# Fitting a minibinder to a Geodermatophilus polyketide cyclase

Target, a polyketide cyclase/dehydrase and lipid transport protein from Geodermatophilus: MAGVYEDSTTIAASPQEVFAYVSDVGHLPDYLPPIQEAAERPLAEGTETDPDVQDAVGVHLVGEVKGQRFENDGWFLADADARTLRWGAQTERTYGGRLDVGEDGDGARLHVRLEFGPNSPDEEMQQQSGDRDVVHEALAATLQSVKQQLEGTGGKVLPPEPPGDVPPPSDA

Starting minibinder, 64 residues: GPPPRRFRFRIEKDGKVIDKELDGKDFVKFIKELLKNGEDSNSPITVRINNAPFFFFMWILEYL

The binder's third strand pairs with the target strand around Arg69 and Glu71. The following loop and second helix meet a hydrophobic region that includes target Leu32, Pro34, Phe70 and Trp87, while the first helix rests against target Glu124 and Gln128. All structures and binding effects here are computed, not measured, and may be mistaken.

Each mutant is compared with the parent sequence, the best design up to that point. Mutations always refer to the binder.

## The helices and the paired strand

K32R/L61S gives a predicted loss. On the first helix, Arg32 keeps the lysine's hydrogen bond to target Gln128. On the second, Leu61 touches target Val65 and Phe70, whereas the small, polar serine reaches only Val65, probably leaving a greasy patch uncovered.

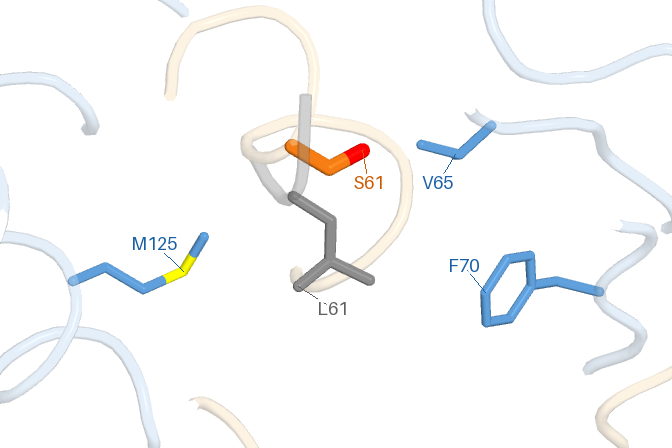
L61S beside target Val65, Phe70 and Met125, with the old side chain gray, the new orange and the target blue. Throughout, dashed lines are the polar contacts of just the one model drawn; a bond that most other predictions lack is treated as absent in the text.

I45T/N51A leaves predicted binding about level. Both are loop positions. Thr45 stops packing against target Gln68 but retains the backbone hydrogen bonds to Gln68 and Arg69, and Ala51 gives up contact with target Thr91. Neither side-chain contact seems essential.

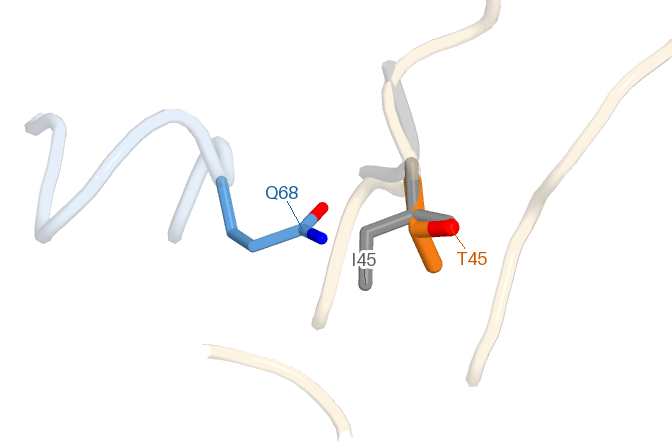
I45T beside target Gln68.

E39K/E62Q also makes little predicted difference. Position 39, on the first helix, only grazes target Gln68 with either charge. Gln62, on the second, shifts from target Val65 to Pro34, both nonpolar neighbors with no use for a charge.

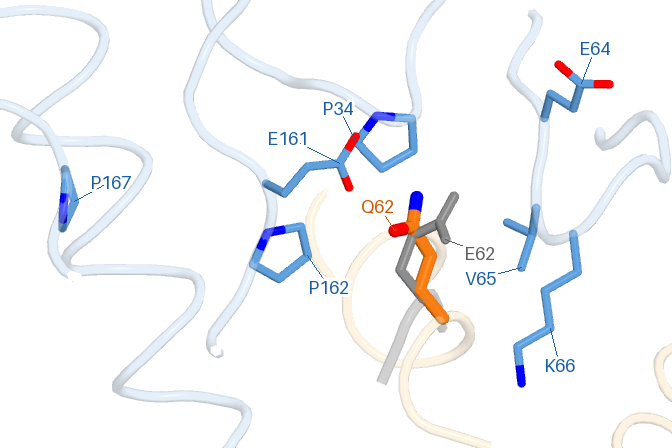
E62Q near target Pro34, Glu64, Val65 and Lys66.

S41V/R48P is predicted to destabilize the complex. Val41 gives its loop a contact with target Gly67, but Pro48 removes the arginine's salt bridge to target Glu71. Proline also suits strands poorly, which may explain why neighboring binder residues lose contacts with target Gln68 and Arg69.

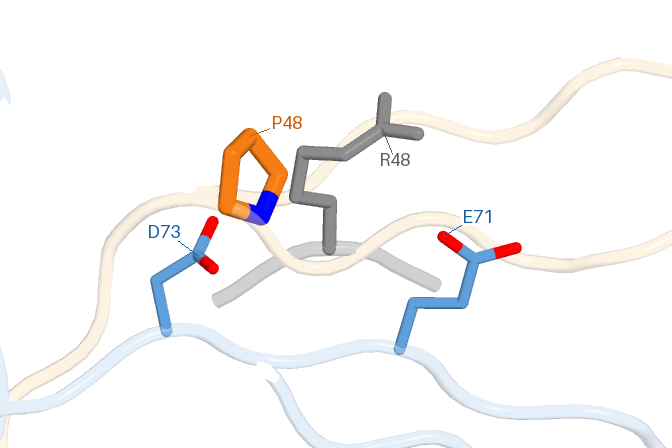
R48P near target Glu71 and Asp73, with the old binder laid onto the new pose.

For N50E/L64F, the prediction is essentially unchanged. In the loop, Glu50 trades hydrogen bonds with target Asp73 and Gln90 for one with Thr91. Terminal Phe64 keeps target Met125 and adds Gln128, but drops a backbone bond to Lys66. These exchanges may cancel.

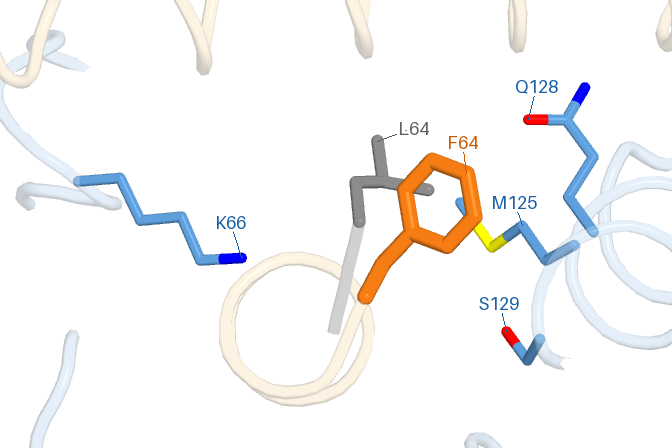
L64F among target Lys66, Met125, Gln128 and Ser129.

S41F/W59F is predicted to be roughly neutral. Phe41, like the serine, finds no lasting partner. On the second helix, Phe59 still covers target Pro33, Pro34, Ala138 and Ala141, exchanging Pro159 for Thr142, so a smaller ring appears sufficient.

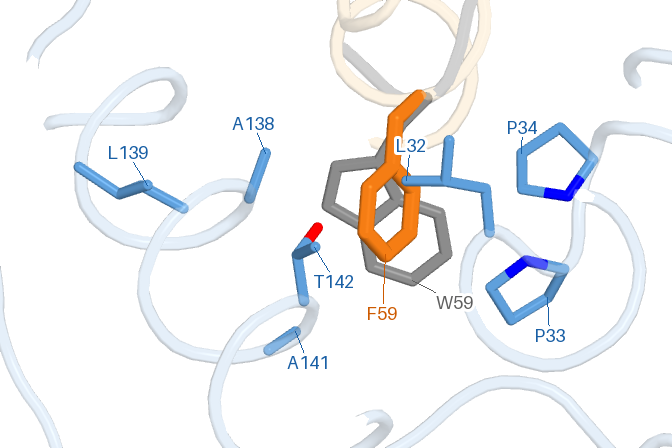
W59F against target Pro33, Pro34, Ala138, Ala141 and Thr142.

## The loop after the strand

G38L/F55P brings a predicted gain and becomes the parent sequence. Leu38, on the first helix, adds packing against target Gln68, where glycine offered only backbone. In the loop, Pro55 keeps target Leu32 and Trp87 but releases Leu28 and Phe76. The leucine's added surface or a loop stiffened by proline could be responsible.

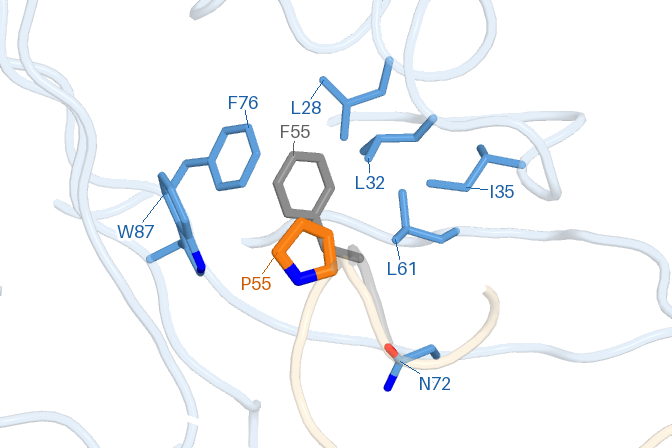
F55P near target Leu28, Leu32, Phe76 and Trp87.

With I45W/F54H comes a large predicted loss. Trp45 keeps the backbone bonds but loses the packing on target Gln68. In the parent sequence, Phe54 fills a pocket lined by target Val59, Leu61, Asn72, Phe76, Trp87 and Ala89. The more polar His54 hydrogen-bonds to Trp87 and shifts toward target Gly96 and Leu114. Vacating that pocket is the likelier cost.

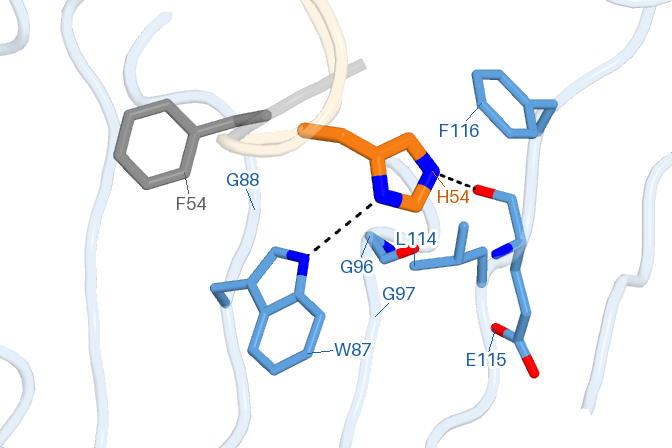
F54H near target Trp87, Gly96, Leu114 and Phe116.

## The strand and its flanking helices

R48Q/E62A is predicted to destabilize the complex strongly. Gln48 still lies against target Glu71 and adds a hydrogen bond to Asp73, but brings no positive charge to these acids. Ala62 is too short to maintain the glutamate's packing on target Pro34. Either change could contribute.

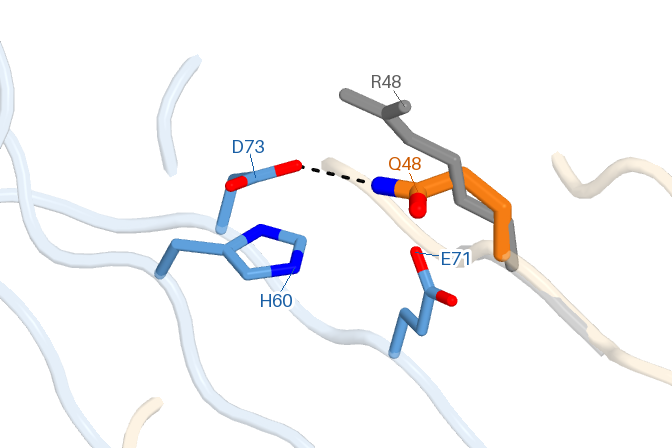
R48Q beside target His60, Glu71 and Asp73.

R8M/K32R produces a large predicted loss. Arg8, on the first strand, only brushes target Thr91, Met8 has no stable partner, and Arg32 preserves the bond to target Gln128. These local contacts do not explain the drop, although elsewhere a backbone bond to target Arg69 disappears.

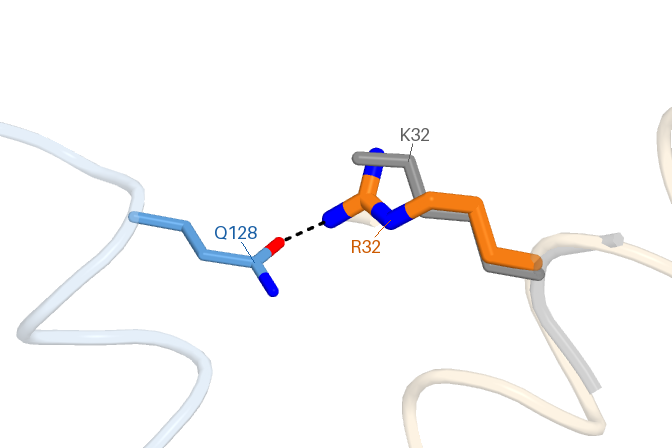
K32R beside target Gln128.

The prediction for K25R/L61W is a loss. Arg25, on the first helix, lies against target Glu124 as the lysine does. Trp61 keeps target Val65 but swaps Phe70 for Met125. As with serine, contact with Phe70 goes, suggesting that fit matters more here than bulk.

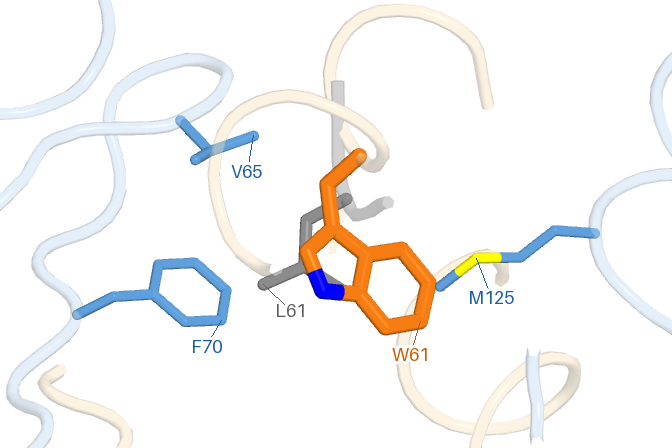
L61W among target Val65, Phe70 and Met125.

F27S/T46V leads to a large predicted loss. Val46 matches the threonine's packing on target Arg69 and Glu71, and Phe27, on the first helix, scarcely reaches target Pro121 to begin with. Serine there may weaken the binder's own core, but these contacts cannot show that.

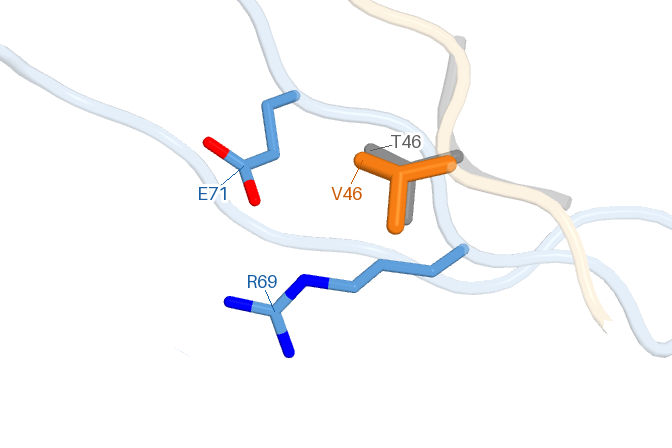
T46V beside target Arg69 and Glu71.

I49L/L61D is predicted to destabilize the complex severely. Leu49 stays paired with target Glu71, but packing replaces its backbone bond to Asn72. Asp61 loses target Phe70 and hardly reaches Val65. Putting a charge against this hydrophobic patch is probably costly.

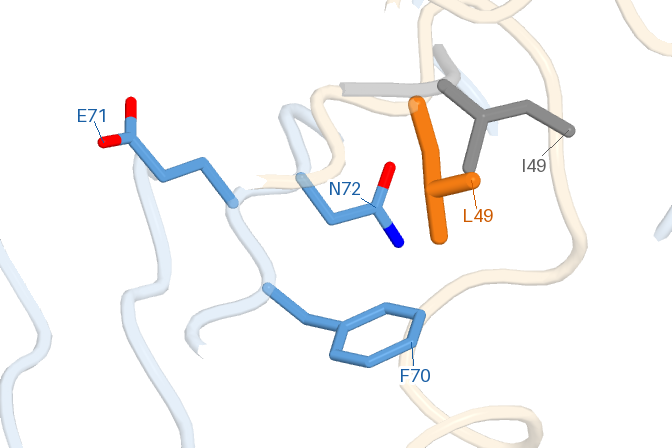
I49L beside target Phe70, Glu71 and Asn72.

I45A/W59Y is predicted to stabilize the complex, and both mutations join the parent sequence. Ala45 sheds its packing on target Gln68 while keeping the backbone bonds. Tyr59 covers the same target Leu32, Pro33, Pro34 and Ala138 as the tryptophan. Smaller side chains may sit more comfortably, but no new contact accounts for the gain.

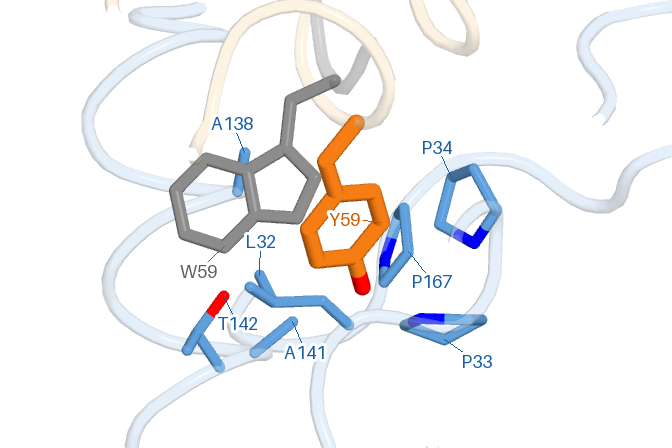
W59Y against target Leu32, Pro33, Pro34 and Ala138.

## The amino terminus and the cavity

F7H/M58R carries a large predicted loss. On the first strand, His7 gains a bond to the backbone of target Asn119 but leaves Tyr95. On the second helix, Met58 nestles among target Pro34, Leu61, Gly63, Val65 and Phe70, of which Arg58 keeps only Pro34. This nonpolar hollow probably cannot accommodate a charge.

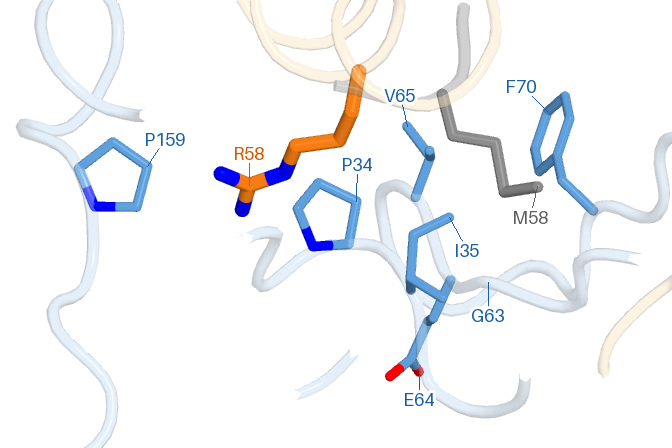
M58R near target Pro34, Gly63, Val65 and Phe70.

R5Q/I49H is predicted to destabilize the complex. Near the amino terminus, Gln5 forfeits the arginine's salt bridge to target Glu92 and its packing on Tyr95. His49 preserves the backbone bonds to target Glu71 and Asn72, so the missing charge pair is the more visible explanation.

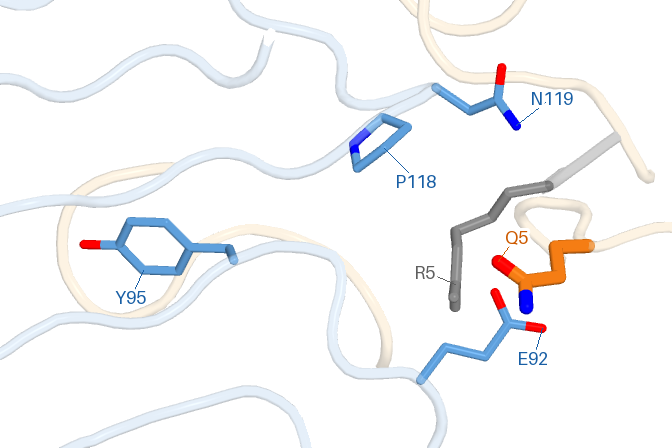
R5Q near target Glu92, Tyr95, Pro118 and Asn119.

P53F/F54S yields a predicted gain and is carried forward. Phe53 takes over the pocket that Phe54 occupies in the parent sequence, while Ser54 lies against target Tyr95, previously a partner of Pro53. Unlike the histidine mutant, this one keeps the pocket filled, perhaps with a better loop geometry. Binder Arg8 also replaces Arg5 in the salt bridge to target Glu92.

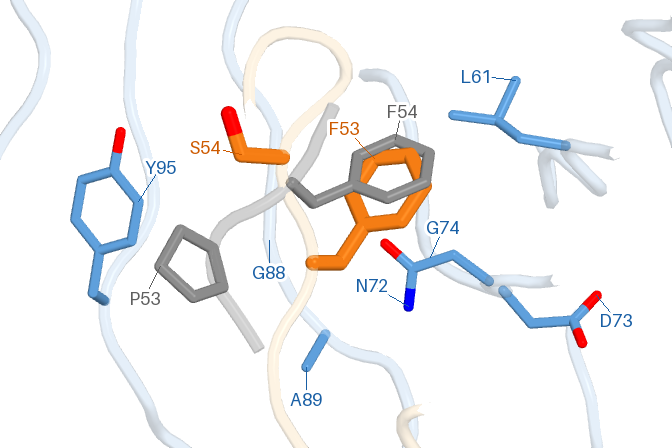
P53F/F54S near target Leu61, Asn72, Ala89 and Tyr95.

## The whole interface

The best design carries G38L/I45A/P53F/F54S/F55P/W59Y. Its predicted binding is far better than that of the start, and its interface is modelled with confidence.

Final sequence: GPPPRRFRFRIEKDGKVIDKELDGKDFVKFIKELLKNLEDSNSPATVRINNAFSPFFMYILEYL

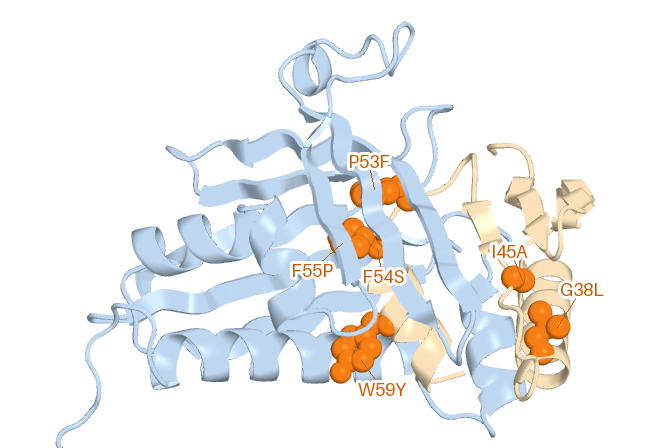
The final complex, with the target pale blue, the binder pale orange and side chains that differ from the start as orange spheres.

Because mutations come in pairs, preferences at single positions remain inferences. The predictions favor a phenylalanine in the pocket by target Phe76 and Trp87, supplied from binder position 53 or 54, with proline at 55. They also favor a nonpolar face on the second helix: Phe56 against target Leu114 and Leu139, Met58 and Leu61 over target Val65 and Phe70, and an aromatic ring at 59, such as tyrosine, over target Pro33 and Pro34.

Along the strand, the favored arrangement keeps binder residues 45, 47 and 49 bonded through their backbones to target Gln68 through Asn72. Alanine suffices at 45, and Leu38 adds packing nearby. Arginines complement the target's acids, with Arg48 facing Glu71 and Arg5 or Arg8 facing Glu92.

The predictions argue against leaving the aromatic pocket empty, placing charges at 58 or 61, making 61 much smaller or larger than leucine, and putting proline in the paired strand. They also favor keeping Lys32 and Ile49, since every mutant that replaces either gives a predicted loss.